Substitutions in a nanobody against a Pseudoxanthomonas DUF2384 protein

The starting design was a nanobody (VHH) set against a largely helical surface of the DUF2384 domain-containing protein from Pseudoxanthomonas sp. GM95. All structures and binding effects described here came from computation, not measurement.

Target sequence: MNASLALLDTAIEQDILSVAGLLESSPQAVMDWYHAVPIRALGDETAAELVCQGRGSAVMAFLWAVIEIELETNW

Starting nanobody: DVQLVESGGGLVQAGGSLRLSCAASGFTVDDSNLYWGRQAPGKGREWVSGILPPFGRIAYASSVKGRFTISRDNAKNTLYLQMNNLKPEDTALYYCVKLEFTESDDYSEIDVYSYWGQGTQVTVSS

In silico complex, binder last:
């Protein structure tokens, strides 16, 4: 991976961690999730695996879909 | 097939307690996004308590916080709502709801689907 691609991976990782932090205040819990918890909606891949595959935008879309549901009354 | 069947409702005096159950089939409650909602007669639906993805955090509506407790029993594949110190304003039809997040066919967005139980009636007399 060249330096530009590594910086892009770091940027999307930081964005994902920041948005996940809106849902979970413990930085360690966010990191544990990022590396170890499969996301069922996204083929049971972890966020870290998806970022490595260039699918960090899918992780972001998932997090925002969750946030929107939890913030809106849609019952 | 996804199914949600609520039970445990009934008539109870103010200050009393009830435990609602939501028996699930077609999916596992352990890793699912599940909520209790309620609808009082002549009123809109109100979100009561849920288990928030992706971290499994538990949240409560301010009107029930400290009185209601949501929980799961993975062995029974069942979601519970323990309701204590019940008040007449808690009178409602209580539903459990499953939210399912699915990537769209073209991978451009996340679609959200909901599955509903039929509900169980809770009536709190003063």

Residues are numbered sequentially along each chain, not by an antibody scheme. The binder's CDR2 lay across the target's L23, W33, F62 and their neighbors, while CDR3 followed the helix carrying target A61, A65 and I69. CDR1 and framework W47 reached the target's terminal W75. Binder D31, R57 and E103 formed salt bridges with target R40, E24 and R55, respectively. Each design was made from the best one so far, called the reference, which was initially the starting nanobody.

Design 1. P54→K + E103→H. In CDR2, P54 had rested on target W33 and F62; in CDR3, E103 had touched target L42 and paired with R55. Predicted binding was far weaker than the reference's. No reliable binding mode emerged. Placing a charge against aromatic rings and giving up a salt bridge were both plausible costs.

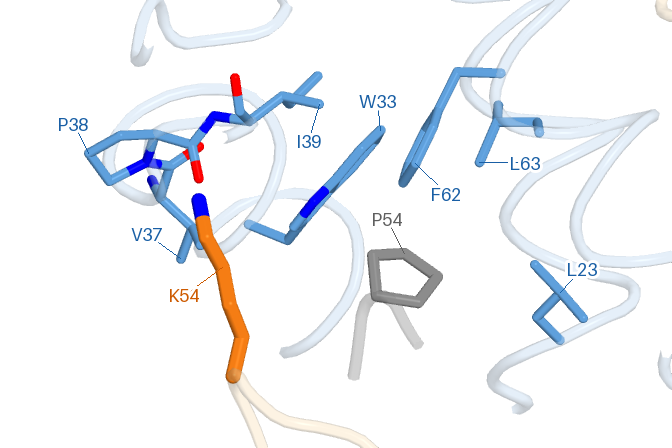
P54→K overlaid on the earlier pose near target W33 and F62, with the old side chain gray, the new one orange and target residues blue. These views use one predicted model apiece and draw its polar contacts as dashes; the discussion ignores those that don't recur across predictions.

Design 2. Y35→W + R57→Y. Y35 of CDR1 had contacted target W75, while R57 of CDR2 had hydrogen-bonded to the target's L23 backbone and paired with E24. In silico, affinity declined sharply, and the complex could not be placed with confidence. Tyrosine cannot reproduce arginine's salt bridge, which offered one explanation, although the substitutions were not separated.

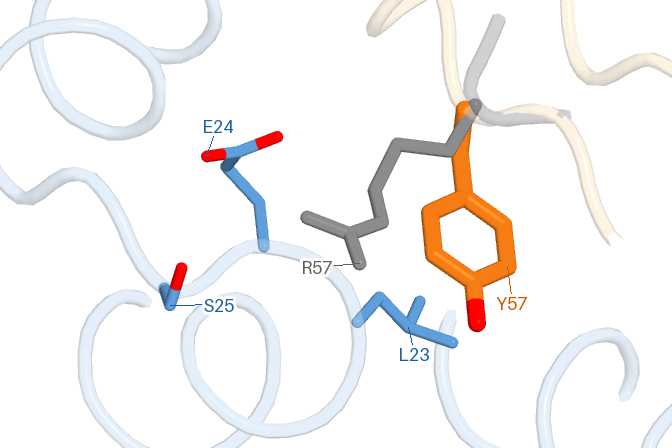
R57→Y overlaid on the earlier pose beside target L23 and E24.

Design 3. F55→M + Y107→N. F55 of CDR2 had nestled among target A20, L23, E24, V30 and W33, whereas Y107 of CDR3 had only grazed target R55. The pair was likely a major setback. The binder's position became uncertain, perhaps because flexible methionine filled this mostly nonpolar pocket less well than a flat ring.

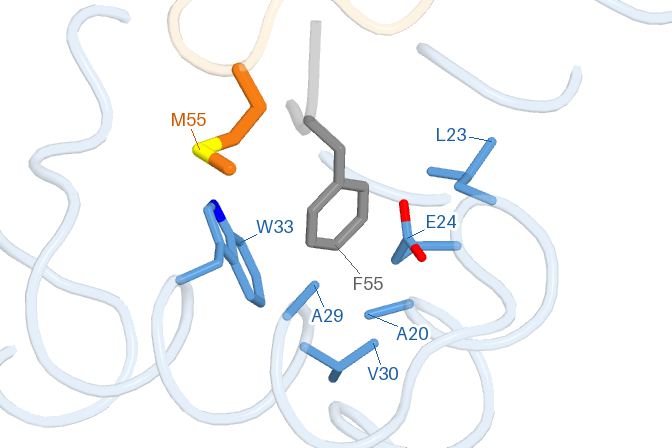
F55→M overlaid on the earlier pose among target A20, L23, V30 and W33.

Design 4. D31→G + I110→K. D31 of CDR1 had paired with target R40, and I110 of CDR3 had covered target A61, F62 and A65. Carrying both, the binder was predicted to bind much worse than the reference. No dependable structure resulted. The lost ion pair or the new charge on a nonpolar helix face could have been responsible.

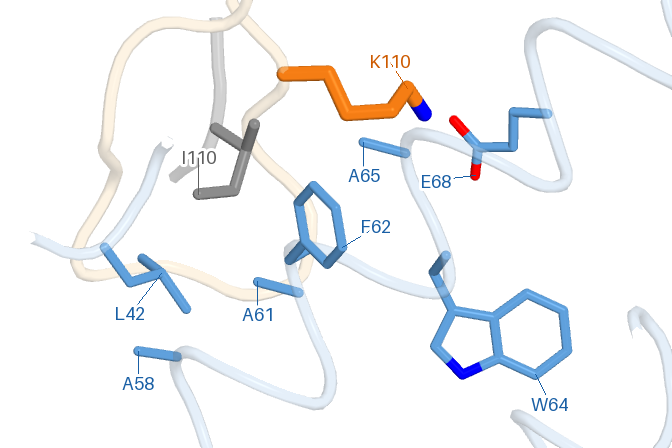
I110→K overlaid on the earlier pose near target A61, F62 and A65.

Design 5. F55→Y + V97→F. F55 had filled the pocket beside target L23, V30 and W33; V97, at the base of CDR3, had made no lasting target contact. Against the reference, computed binding was far weaker. The arrangement of the complex was unresolved. The pocket may have poorly accommodated a hydroxyl, or the bulk at binder position 97 may have disturbed the loop.

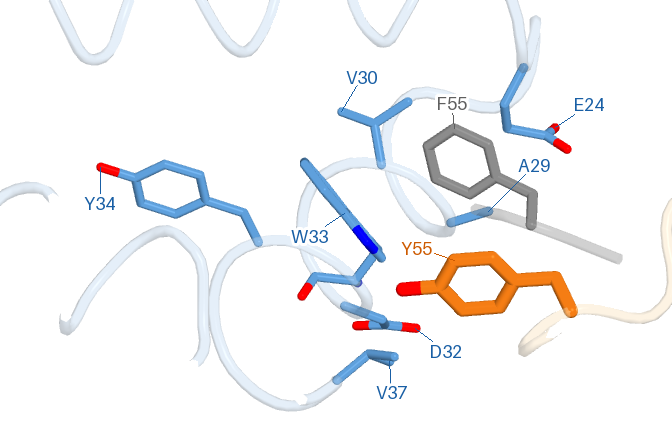
F55→Y overlaid on the earlier pose near target E24, V30 and W33.

Design 6. P53→N + P54→N + F101→L. The CDR2 prolines had touched target V66 (P53) and W33 and F62 (P54), while F101 of CDR3 had spanned target F62, A65, V66 and I69. Modelled affinity fell steeply, leaving no credible pose. Polar amides and a smaller side chain at 101 probably covered this hydrophobic surface poorly.

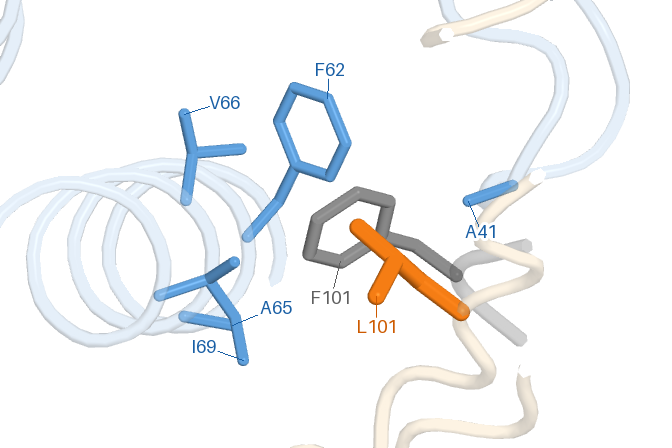
F101→L overlaid on the earlier pose beside target F62, A65, V66 and I69.

Design 7. F101→D + V112→A. F101 had lain along the target helix from F62 to I69, and V112 of CDR3 had also met I69. These substitutions were predicted to be a severe setback. No well-defined complex formed in the model. Burying a carboxylate is costly, and alanine would have offered I69 less cover.

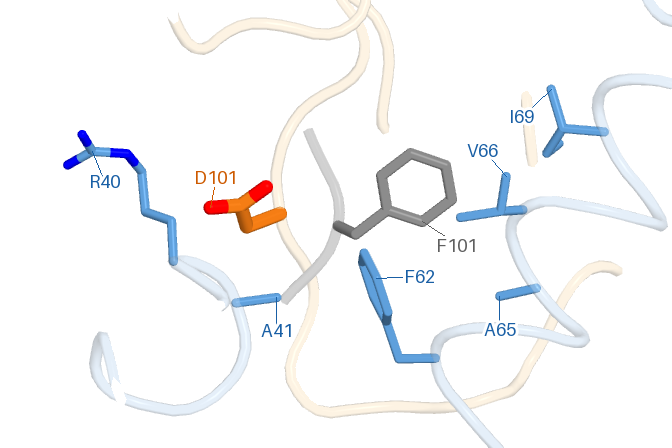
F101→D overlaid on the earlier pose facing target F62, V66 and I69.

Design 8. F101→Y + T102→V. F101 had contacted target F62, A65, V66 and I69, while neighboring T102 had brushed target A41. With this pair, the binder was expected to bind better than the reference. Y101 kept the same partners and V102 still only skimmed A41; binder W47 gained target T73, and Y35 lost W75. Retaining a ring probably preserved the packing, but the contacts did not explain the gain. This design became the reference.

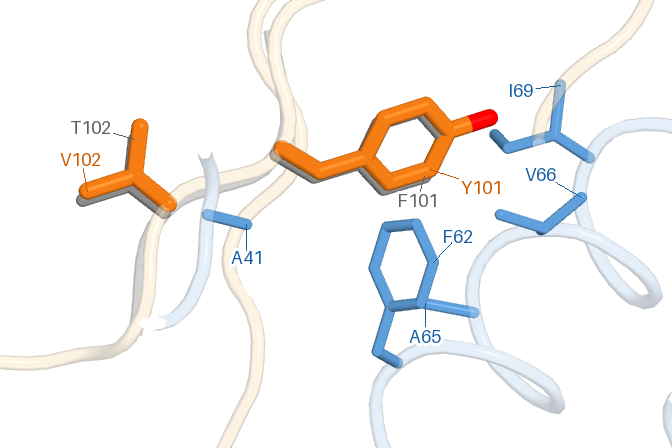
F101→Y + T102→V beside target A41, F62, A65, V66 and I69.

Design 9. P54→F + S108→D + E109→T. In the new reference, P54 had touched target L23, W33 and F62, and the two CDR3 residues had lacked persistent contacts. Predicted binding was far weaker. F54 reached target A20, L23, E24, W33 and L63 but left F62. D108 hydrogen-bonded to target S57, and T109 grazed A61. Binder Y35 regained W75, but W47 lost T73 and R57 lost a salt bridge it had formed with target E70. The large ring may have displaced CDR2.

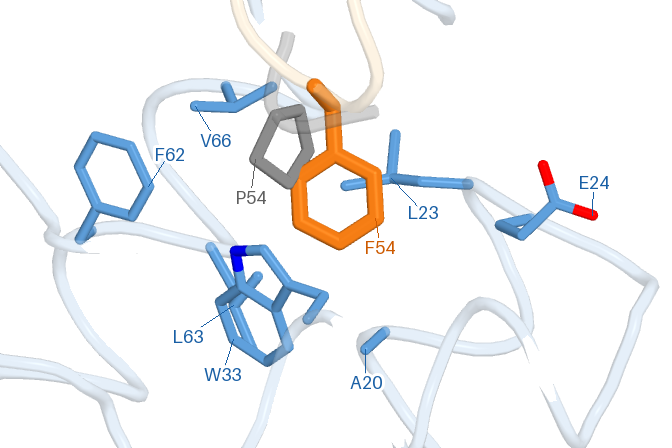
P54→F among target A20, L23, W33, F62 and L63.

Design 10. L52→M + P53→V + P54→L. Along CDR2, L52 had met target E70, P53 had met V66, and P54 had met L23, W33 and F62. In silico, affinity improved greatly over the reference. M52 reached target W75, as did binder A59; V53 made no regular contact; and L54 sat against W33, F62 and V66. Leucine plausibly fitted this hydrophobic hollow well, and removing both prolines may have let the loop settle, though no single substitution could be credited. All three were carried forward.

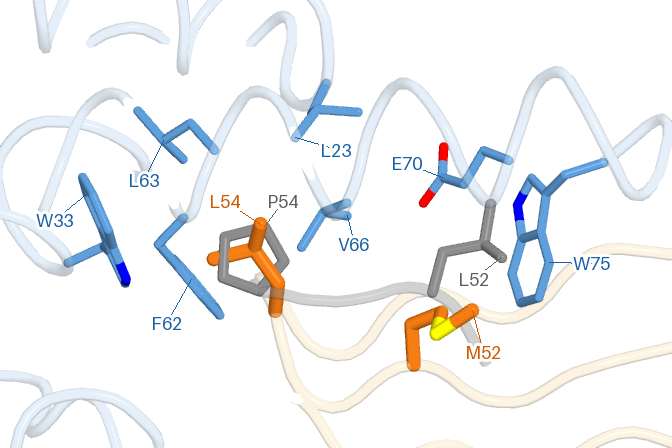
P54→L + L52→M with target W33, F62, V66 and W75.

Design 11. Y35→W + Y101→F. Y35 had been only lightly in touch with target T73, while Y101 had covered target F62, A65, V66 and I69. The combination was likely an improvement. W35 engaged target I69, T73 and W75, and the restored F101 kept the contacts of Y101. Binder L54 added target L23, and R57 added E70. The broader indole probably filled space near the target's C-terminus, suggesting that R57→Y had been the liability in design 2. This design became the reference.

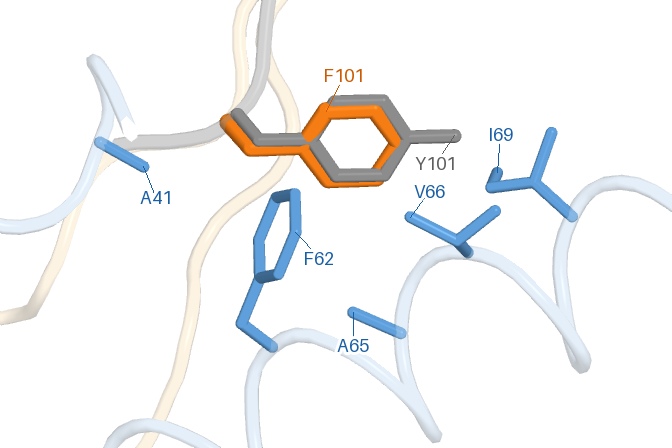
Y101→F against target F62, A65, V66 and I69.

Design 12. F101→L + I110→K. These CDR3 residues had shared target F62 and A65, with F101 also reaching V66 and I69, and I110 reaching A61. So substituted, the binder was predicted to bind far worse than the reference. Its placement was unreliable, as in the earlier designs carrying either substitution. The helix face appeared to need broad, uncharged cover.

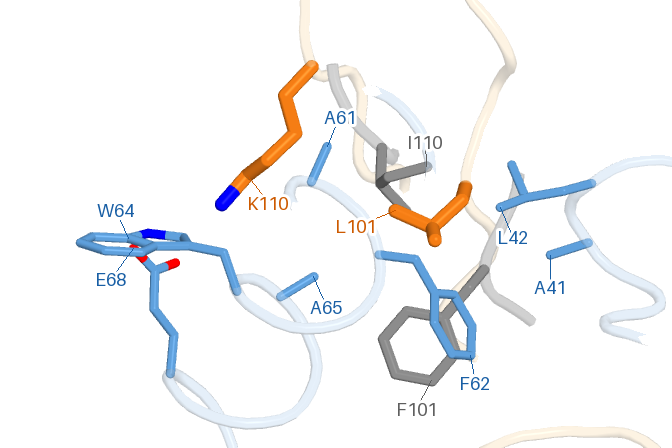
F101→L + I110→K near target A61, F62, A65 and E68.

Design 13. I51→K + L99→I. I51 of CDR2 and L99 of CDR3 had made only glancing contact with target W75 and I69, respectively. Computed binding was much weaker than the reference's. K51 had no stable partner, and I99 still grazed I69. Binder W35 and W47 lost target T73 and M52 lost W75, although binder R45 gained contact and a backbone hydrogen bond with W75, and V53 met V66. Position 51 usually faces the nanobody core, so lysine may have distorted the support for CDR2.

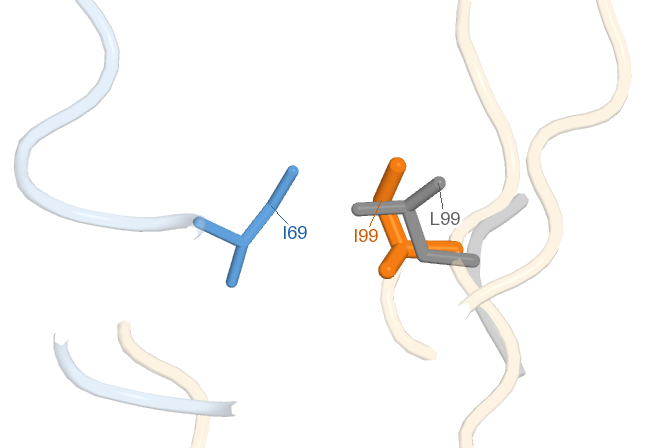
L99→I next to target I69.

Design 14. F55→L + F101→H. F55 had occupied the pocket around target L23 and W33, and F101 the helix face around target V66. Modelled affinity dropped far below the reference's, and no trustworthy pose remained. Leucine lacks the flat ring and histidine is smaller and more polar, so either site could have suffered.

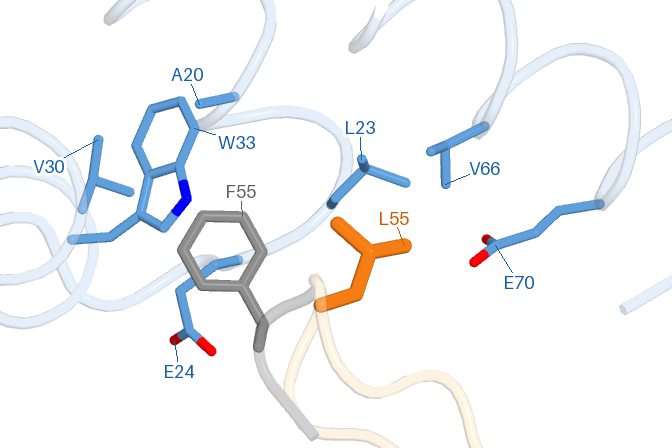
F55→L overlaid on the earlier pose among target A20, L23, V30 and W33.

Design 15. L54→F + Y107→P. L54 had contacted target L23, W33, F62 and V66, while Y107 had skimmed target R55. The pair was likely a large setback. F54 exchanged V66 for L63, P107 brushed target A58, and binder L99 closed on I69. As in design 9, phenylalanine reached L63, suggesting a ring too large to sit as leucine did, although proline could also have strained CDR3.

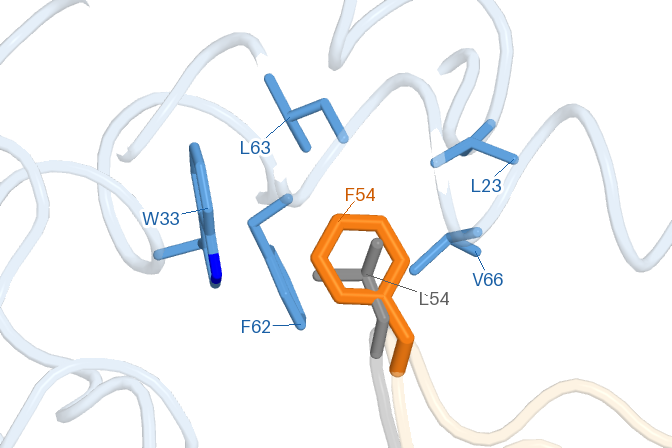
L54→F among target L23, W33, F62, L63 and V66.

Design 16. W35→Q + I51→V + F101→K. W35 had lain against target I69, T73 and W75, I51 had grazed W75, and F101 had covered the helix from F62 to I69. With these substitutions, the binder was expected to bind far worse. The model gave no convincing complex, probably because polar side chains replaced two aromatic ones on largely nonpolar surface.

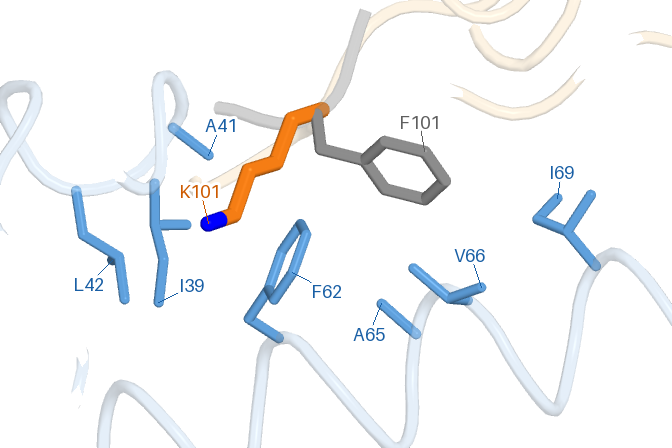
F101→K overlaid on the earlier pose near target F62, A65, V66 and I69.

Design 17. M52→L + F55→G. M52 had bridged target V66 and W75, and F55 had sat among target A20, L23, E24, V30 and W33. Relative to the reference, predicted binding was far weaker, with no settled orientation. Leucine at 52 had been compatible with the starting complex, so the pocket left empty by glycine was the likelier cause.

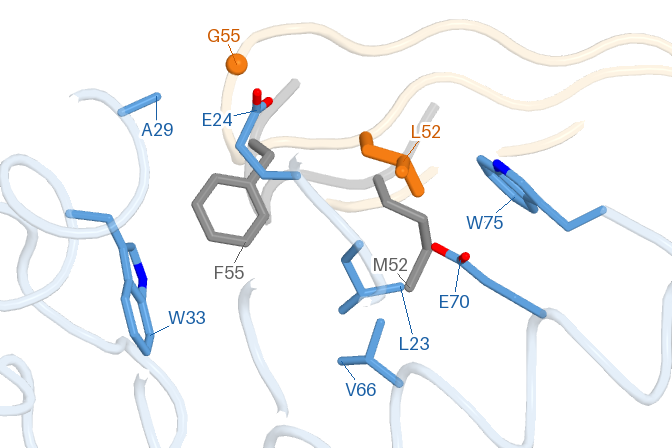
F55→G + M52→L overlaid on the earlier pose near target L23, W33, V66 and W75.

Design 18. F55→N + E103→T. F55 had filled the same target pocket, and E103 had touched target L42 and paired with R55. In silico, affinity declined heavily, and the binding mode was undetermined. A small amide in a nonpolar pocket and the removal of a complementary charge could each have contributed.

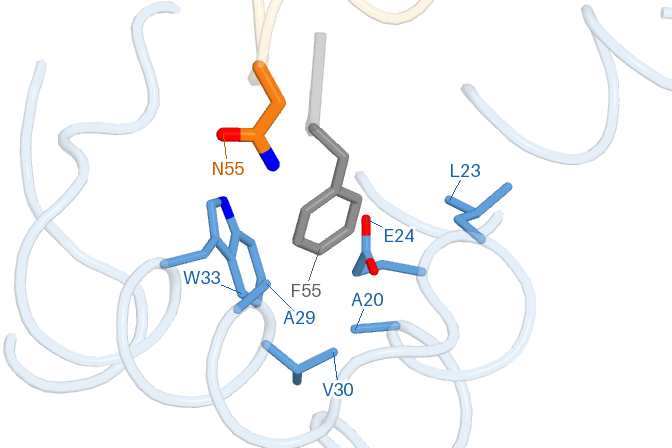
F55→N overlaid on the earlier pose among target A20, L23, V30 and W33.

Design 11 was the best overall, with a confidently modelled interface and far stronger predicted binding than the start. It carried Y35→W + L52→M + P53→V + P54→L + T102→V.

Final nanobody: DVQLVESGGGLVQAGGSLRLSCAASGFTVDDSNLWWGRQAPGKGREWVSGIMVLFGRIAYASSVKGRFTISRDNAKNTLYLQMNNLKPEDTALYYCVKLEFVESDDYSEIDVYSYWGQGTQVTVSS

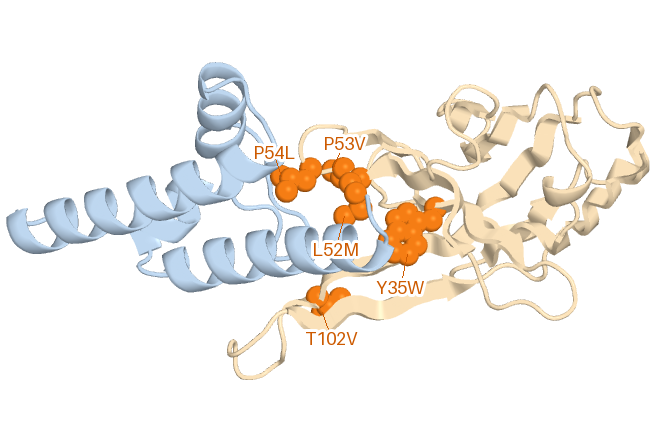
The final complex, with the target pale blue, the binder pale orange and side chains differing from the start as orange spheres.

Because substitutions always came in groups, preferences at single positions remained inferences. The predictions favored broad hydrophobic coverage of the target: phenylalanine at binder position 55 in the pocket by L23, V30 and W33; leucine at 54 against W33, F62 and V66; and phenylalanine or tyrosine at 101 along the F62–I69 helix, supported by binder I110 and V112. Binder W35, W47 and M52 suited the region around target T73 and W75. Around this core, the favored design kept binder D31, R57 and E103 paired with target R40, E70 and R55.

The predictions argued against replacing F55, even with tyrosine; against phenylalanine or polar residues at 54; against leucine, histidine or charged residues at 101; and against lysine at 51 or 110. Every design that gave up a charged partner at binder position 31, 57 or 103 was also predicted to bind far worse.